Client: The target is the FeS cluster biogenesis domain-containing protein from Paenibacillus.

Target sequence: MVIQVTETAKKHIESLAGSESAIIRLAYDSEGCGCGVNGLPALWIVSAKEADDVEIQSHHLHFIIHRLQAVFFEEQLYLDSEKNYPSFRLSGDGQLYGQNIRLVDKR

Starting nanobody, numbered sequentially along the chain: QLQLVESGGGLVQAGGSMRLSCAASGTISLNIMGWHRQAPGKQRELVAKISSTSTYYDDSVKGRFTISRDNTKNTVYLQMNSLKVEDTAVYYCAAADYSGGLTAYWGQGTQVTVSS

Computed backbone of the complex, before any changes:
């Protein structure tokens, strides 16, 4: 999996995280989620990679995803944001995964 | 409501071939479908996934396994060739529908046993 992050999105993440080395989890946010439960893509700042996390390759920042959720996304992802507000849009080559995604600090 | 039903598992000798099928019941726009497996004593792992734009294979199955789909039947297939004892696992179908947000689905699994 690869994620391309626009310069605008990178700057918003670094500002909110307070670091260029922040770890960002791409999550499927549906509290109590089981198979067949509707949810939304989410971006979480986390303190550390956990045993079930796998890397998403990126030129900047450190992105991870739960190994069981990787199947739900395309291999090539794009992350963009609004110019003046940290509201994110996640897409792939054939799919828009979500828009108006917020970055949540879970550290 | 929607269910993923795996079929085609069973017992096969090493070096043999087997084809798994996973059919989705109901009408949904399945954007991504894939297969995981869980070997005895191991964690569930991604084997392959397919979208309209790409396929992915775990390195341990590249060149031996082929994922394909039939969109007219909402069915994904896993053709497994040159099977090894290490391929013994429960194989799980997975799918994602993005029509109203992200809805994730898992099948109940089918056993594949490769004997030496």

Consultant: The structures and binding effects here are all model predictions, and experiments might show something different.

Client: The first round changes the binder's isoleucine 32 to threonine, in CDR1. What happens?

Consultant: It is predicted to bind better, and becomes the parent sequence. Ile32 lies against the target's Phe73 and Glu74, whereas Thr32 rests on Phe72 and hydrogen bonds to the backbone of Val71. The binder's Ser54 also gains contact with target Glu75. A smaller, polar side chain may suit a spot so close to the target's backbone.

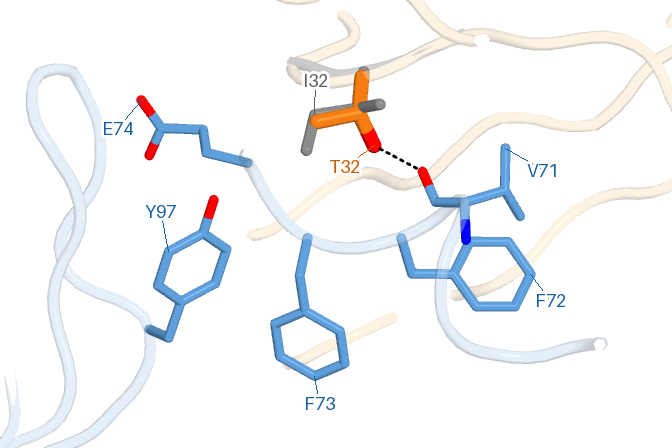
Isoleucine 32 (gray) to threonine (orange), with target Val71, Phe72, Phe73 and Glu74 in blue. These views use one predicted model apiece and draw its polar contacts as dashes; the text goes by what most predictions agree on, which may be fewer bonds.

Client: What about serine 52 to threonine, in CDR2?

Consultant: It ranks about the same, so Ser52 stays. Serine only grazes the target's Gly94 and threonine has no lasting contact, which suggests little is at stake here.

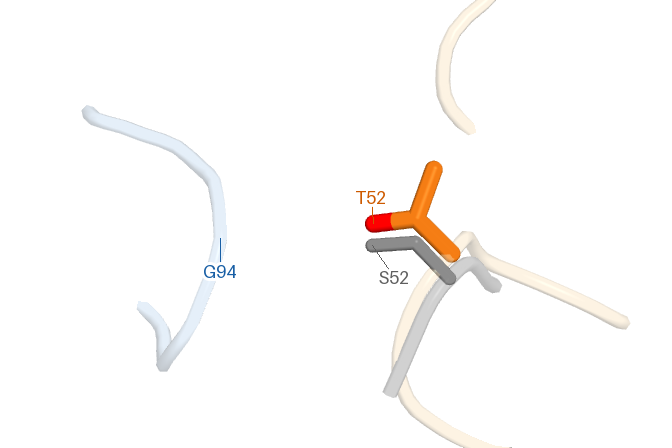
Serine 52 to threonine, with target Gly94.

Client: And glycine 100 to serine, in CDR3?

Consultant: Predicted affinity is essentially unchanged, and the glycine is kept. In the parent sequence Gly100 has no consistent partner. Ser100 hydrogen bonds through its backbone to the target's Asn38, with no evident benefit.

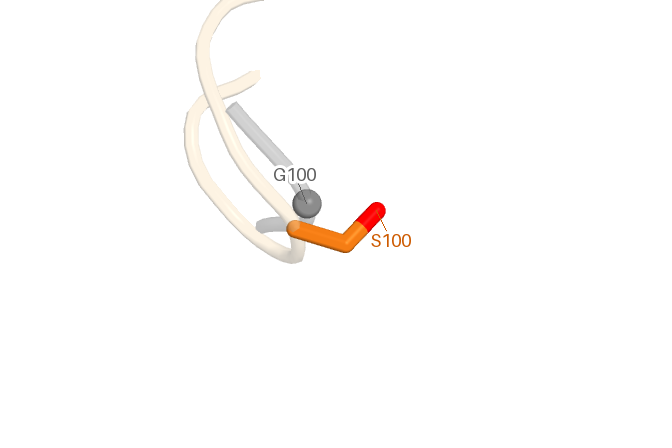
Glycine 100 to serine, with no target residue near enough to be drawn.

Client: How does lysine 49 to tyrosine, in CDR2, fare?

Consultant: It ranks far worse and is dropped. Lys49 forms a salt bridge with the target's Glu75, hydrogen bonds to the backbone of Ala70 and Phe73, and lies along Val71 and Glu75. Tyrosine probably cannot replace a flexible chain with a positive tip, though the variant has no reliable modelled placement from which to read new contacts.

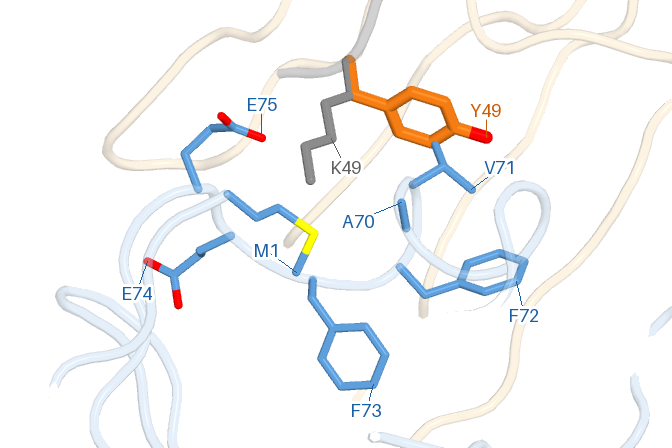
Lysine 49 to tyrosine, overlaid on the earlier design's pose, with target Ala70, Val71, Phe73 and Glu75.

Client: What comes of serine 51 to aspartate, also in CDR2?

Consultant: It ranks level with the parent sequence, which keeps Ser51. Serine just brushes the target's Glu74, while aspartate sits against it and hydrogen bonds to the backbone of Glu75. The binder's Thr32 and Leu102 gain contact with target Glu74 and Phe73, respectively, but its Thr53 loses a hydrogen bond to Glu74 and contact with target Asp93. The gains and losses may cancel.

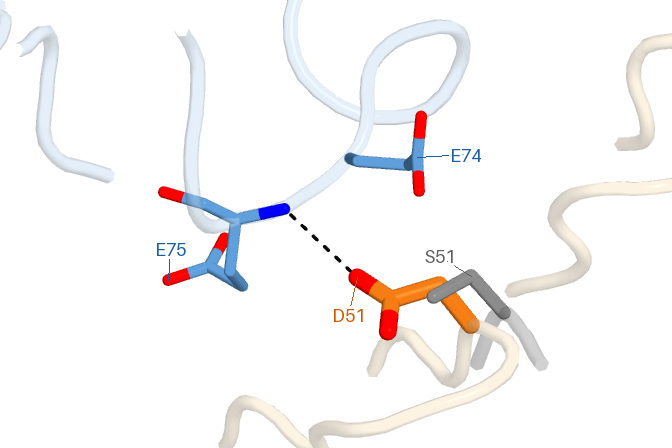
Serine 51 to aspartate, with target Glu74 and Glu75.

Client: What does tyrosine 98 to phenylalanine do in CDR3?

Consultant: Predicted affinity rises, and Phe98 joins Thr32 in the parent sequence. Tyr98 hydrogen bonds to the backbone of the target's Phe72 and leans on Gln95 and Tyr97. Without the hydroxyl, the ring keeps Gln95 and Tyr97 and also nestles against Phe72 and Phe73, so this aromatic patch seems to reward nonpolar packing. The gain comes despite lost hydrogen bonds from the binder's Thr32, Leu102 and Ala104 to the target's Val71, Tyr28 and Val37, respectively.

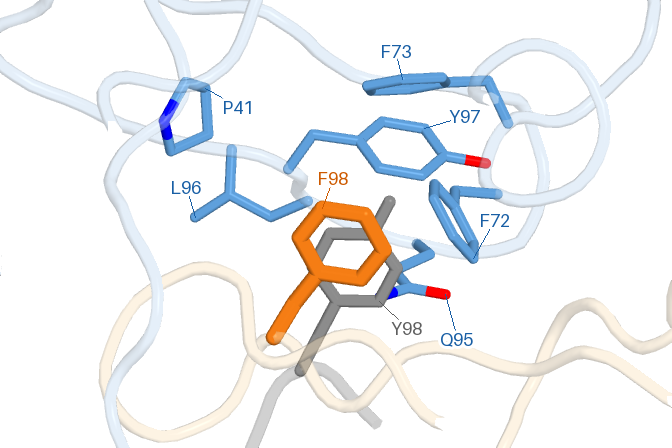
Tyrosine 98 to phenylalanine, with target Phe72, Phe73, Gln95 and Tyr97.

Client: How about lysine 49 to methionine?

Consultant: That is predicted to impair binding, so Lys49 remains. Methionine only skims the target's Val71, Phe73 and Glu74, with neither lysine's salt bridge nor its hydrogen bonds. Among other shifts, the binder's framework residues Gln43 and Arg44 let go of target Arg67. Methionine is also long and flexible, which points to lysine's charged tip as the important part.

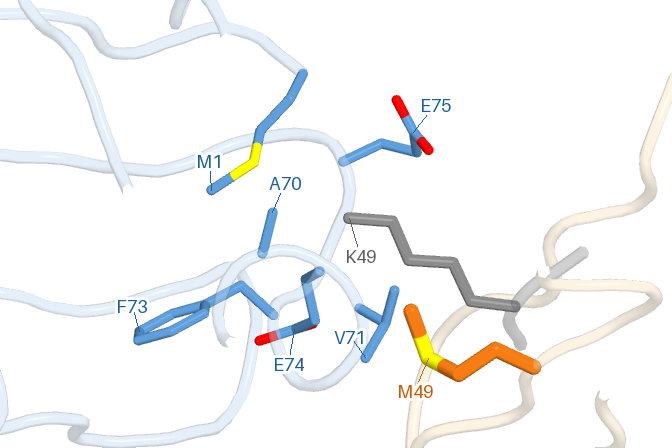
Lysine 49 to methionine, with target Ala70, Val71, Phe73, Glu74 and Glu75.

Client: And threonine 32 to tyrosine?

Consultant: It is far inferior by the score, and Thr32 stays. In the current parent sequence, threonine simply rests on the target's Phe72. Tyrosine keeps that contact, touches Val71 and hydrogen bonds to its backbone. However, the binder's Lys49 moves a hydrogen bond from target Ala70 to Val71 and stops packing against Val71, while binder Ser54 leaves target Glu75. The large ring may be disturbing its neighbours.

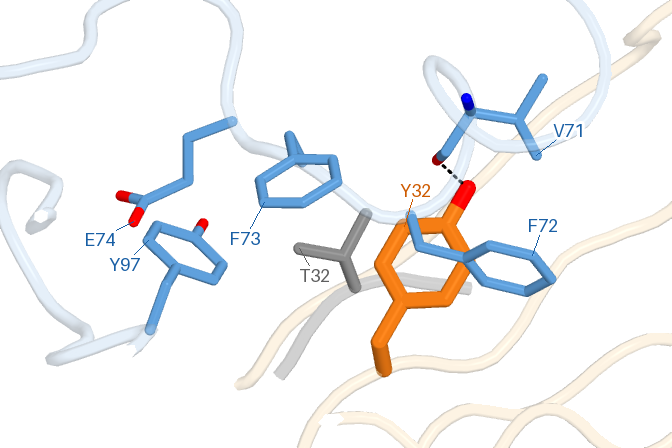
Threonine 32 to tyrosine, with target Val71, Phe72 and Phe73.

Client: Where does serine 51 to arginine land?

Consultant: It is predicted to bind much worse and is not kept. Where serine hardly reaches the target's Glu74, arginine makes a salt bridge with it and a hydrogen bond to Gln95. Other contacts rearrange, with the binder's Asn31, Arg44 and Lys49 losing their packing on target Gln95, Leu68 and Glu75, respectively. Accommodating so long a side chain may cost more than the new salt bridge returns.

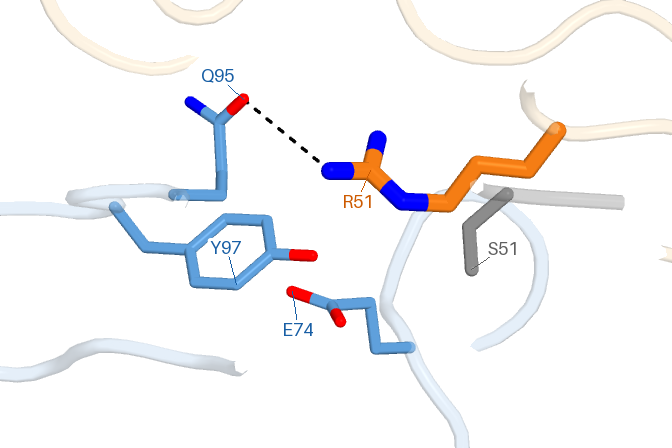
Serine 51 to arginine, with target Glu74, Gln95 and Tyr97.

Client: What about tyrosine 56 to tryptophan, in CDR2?

Consultant: The ranking hardly moves, and Tyr56 is retained. Either ring lies against the target's Glu75, so the larger one appears to add little. A hydrogen bond also appears between binder Thr103 and target Asn38.

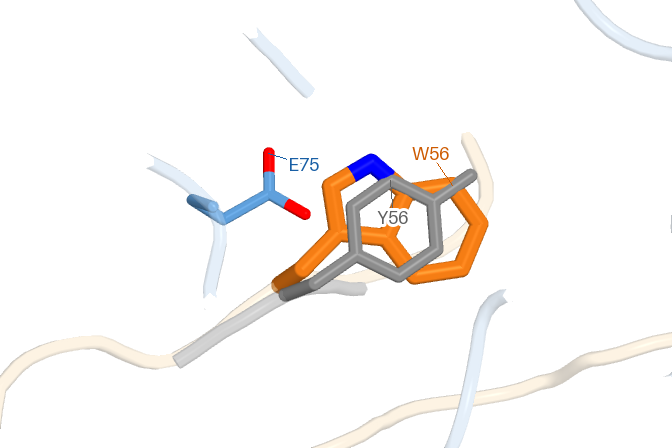
Tyrosine 56 to tryptophan, with target Glu75.

Client: What is the result of lysine 49 to phenylalanine?

Consultant: Predicted affinity falls sharply, and the parent sequence stands. The variant cannot be placed on the target with confidence, so its contacts are unknown. Like tyrosine and methionine, phenylalanine lacks a positive charge for the target's Glu75 and nearby backbone oxygens, a plausible cause of all three results.

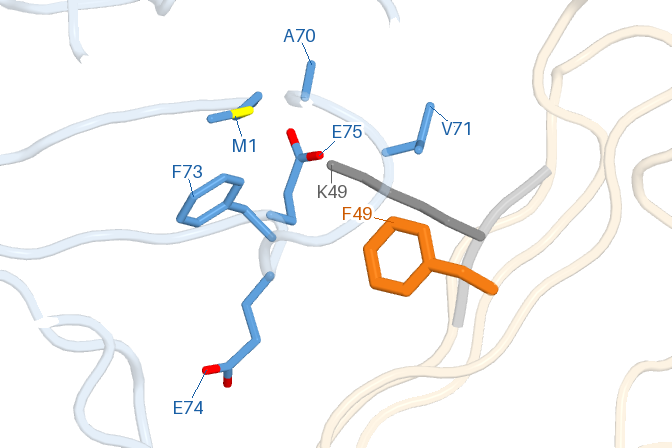
Lysine 49 to phenylalanine, with target Ala70, Val71, Phe73 and Glu75.

Client: And phenylalanine 98 to methionine?

Consultant: It ranks worse, so Phe98 stays. The ring spans the target's Phe72, Phe73, Gln95 and Tyr97, of which methionine holds only Tyr97. The binder's Leu102 picks up a backbone hydrogen bond to target Tyr28 and contact with Phe73, but that apparently does not make up for the broad, flat ring.

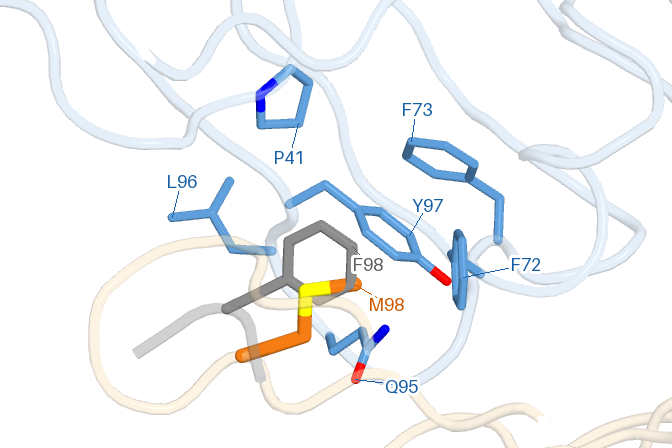
Phenylalanine 98 to methionine, with target Phe72, Phe73, Gln95 and Tyr97.

Client: How does serine 51 to alanine do?

Consultant: It is inferior by the score and is set aside. Alanine sits more firmly against the target's Glu74 than serine does. Binder Thr32 gains a hydrogen bond to the backbone of target Phe72, while binder Ser54 loses target Glu75. These contacts do not clearly explain the result.

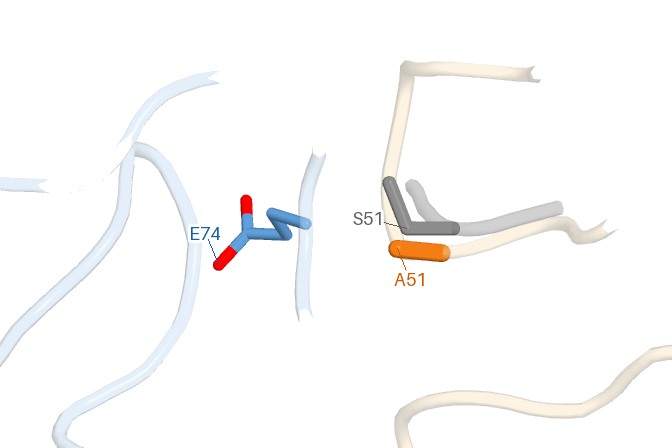
Serine 51 to alanine, with target Glu74.

Client: What happens with threonine 32 to leucine?

Consultant: It is predicted to bind far worse, and threonine keeps its place against the target's Phe72. No dependable bound arrangement emerges for leucine. Isoleucine, tyrosine and leucine each rank below threonine, which suggests limited room for a larger, more hydrophobic side chain.

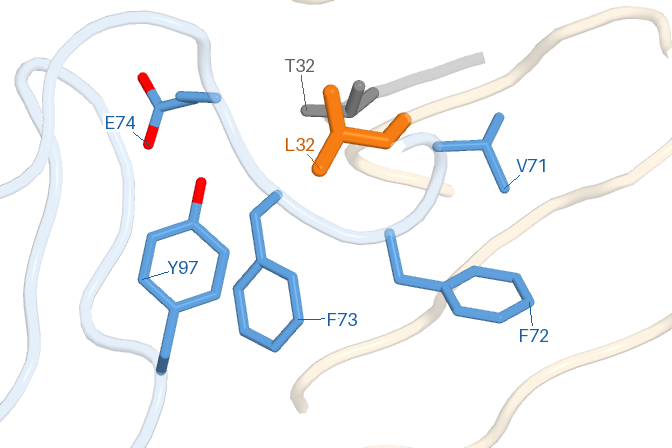
Threonine 32 to leucine, with target Val71, Phe72, Phe73 and Glu74.

Client: And the round with threonine 103 to valine, in CDR3?

Consultant: Predicted binding is about the same, so Thr103 remains. Threonine lightly touches the target's Gly36, whereas the similarly shaped valine rests on Asn38, and binder Ala94 gains contact with target Phe72. The hydroxyl seems dispensable here.

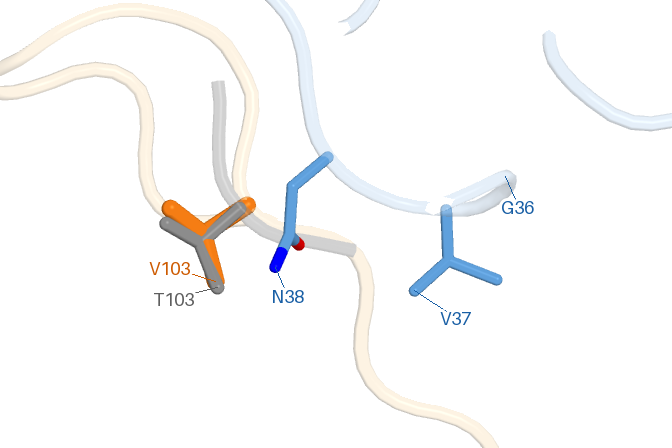
Threonine 103 to valine, with target Gly36, Val37 and Asn38.

Client: What of phenylalanine 98 to isoleucine?

Consultant: Predicted affinity falls, and Phe98 is kept. Isoleucine still meets the target's Gln95 and Tyr97 but no longer reaches Phe72 or Phe73. New hydrogen bonds from the binder's Asn31 and Thr32 do not appear to compensate. As with methionine, being hydrophobic seems insufficient without the ring's shape and reach.

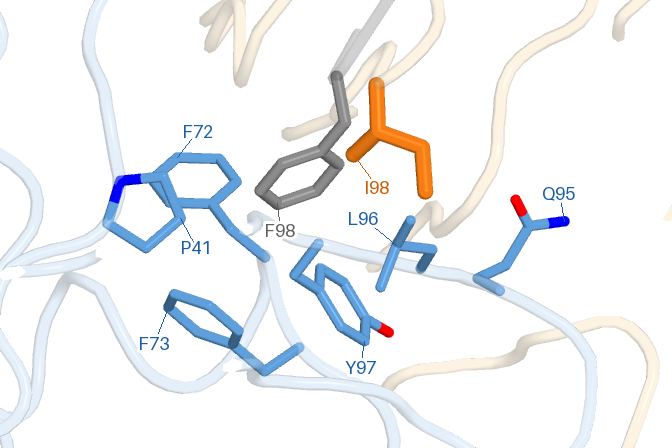
Phenylalanine 98 to isoleucine, with target Phe72, Phe73, Gln95 and Tyr97.

Client: How about alanine 96 to tryptophan, in CDR3?

Consultant: It is predicted to impair binding severely and is discarded. Ala96 sets its methyl group against the target's Phe72. The tryptophan variant has no trustworthy pose, so crowding is only an inference, but a large ring system is unlikely to fit where a methyl already makes contact.

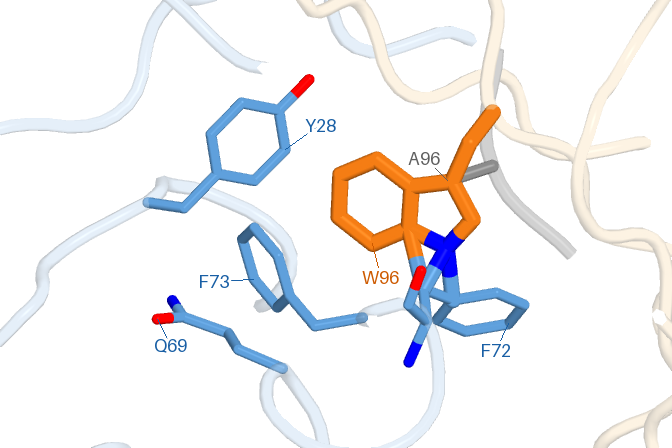
Alanine 96 to tryptophan, with target Tyr28, Gln69, Phe72 and Phe73.

Client: And leucine 102 to methionine, also in CDR3?

Consultant: It is predicted to improve binding, and Met102 enters the parent sequence. Like leucine, it lies against the target's Tyr28 and makes a backbone-to-backbone hydrogen bond with Gly39, but it also reaches Phe72. The longer, unbranched chain probably adapts better to these aromatic rings.

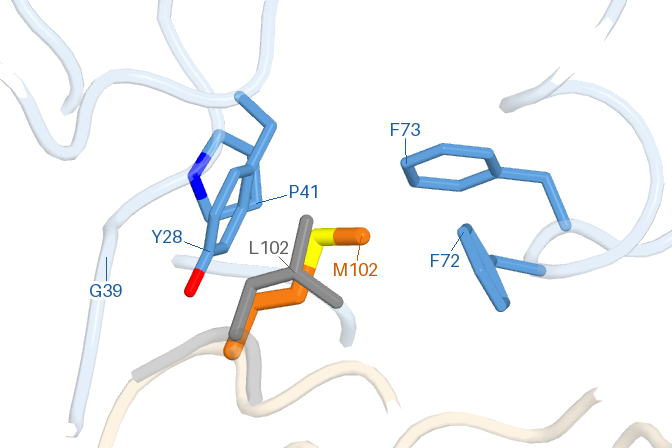
Leucine 102 to methionine, with target Tyr28, Gly39 and Phe72.

Client: Which design is best overall?

Consultant: The one combining isoleucine 32 to threonine, tyrosine 98 to phenylalanine and leucine 102 to methionine. It ranks far better than the start, and its interface is predicted with moderate confidence.

Final sequence: QLQLVESGGGLVQAGGSMRLSCAASGTISLNTMGWHRQAPGKQRELVAKISSTSTYYDDSVKGRFTISRDNTKNTVYLQMNSLKVEDTAVYYCAAADFSGGMTAYWGQGTQVTVSS

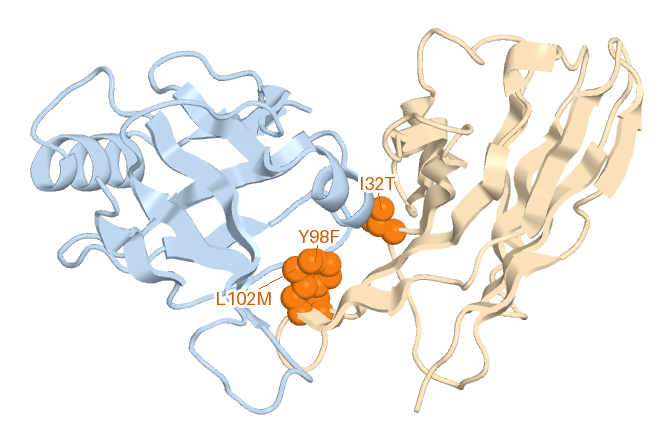
The whole final complex, with the target pale blue, the binder pale orange and its changed side chains Thr32, Phe98 and Met102 as orange spheres.

Client: So what does this target want from a binder?

Consultant: The predictions favor close packing around the target's Phe72 and its neighbours Tyr28, Phe73 and Tyr97. On the binder, that means a plain aromatic ring at 98, where phenylalanine outranks tyrosine, methionine and isoleucine, and a flexible hydrophobic chain at 102. Small residues are preferred alongside them: threonine at 32 and alanine at 96.

They also favor lysine at binder position 49, where its charge meets the target's Glu75 and the backbone of Ala70 and Phe73. At binder position 51, a small polar residue, serine or aspartate, does best. The framework is part of the modelled interface too, with His36 and Leu46 on target Val71, Gln43 and Arg44 on target Arg67, and Trp106 on target Phe72, though no round tests these positions.

The changes tried at binder positions 52, 56, 100 and 103 make little difference. The predictions argue against added bulk at 32 or 96, arginine or alanine at 51, losing the ring at 98 and losing the charge at 49.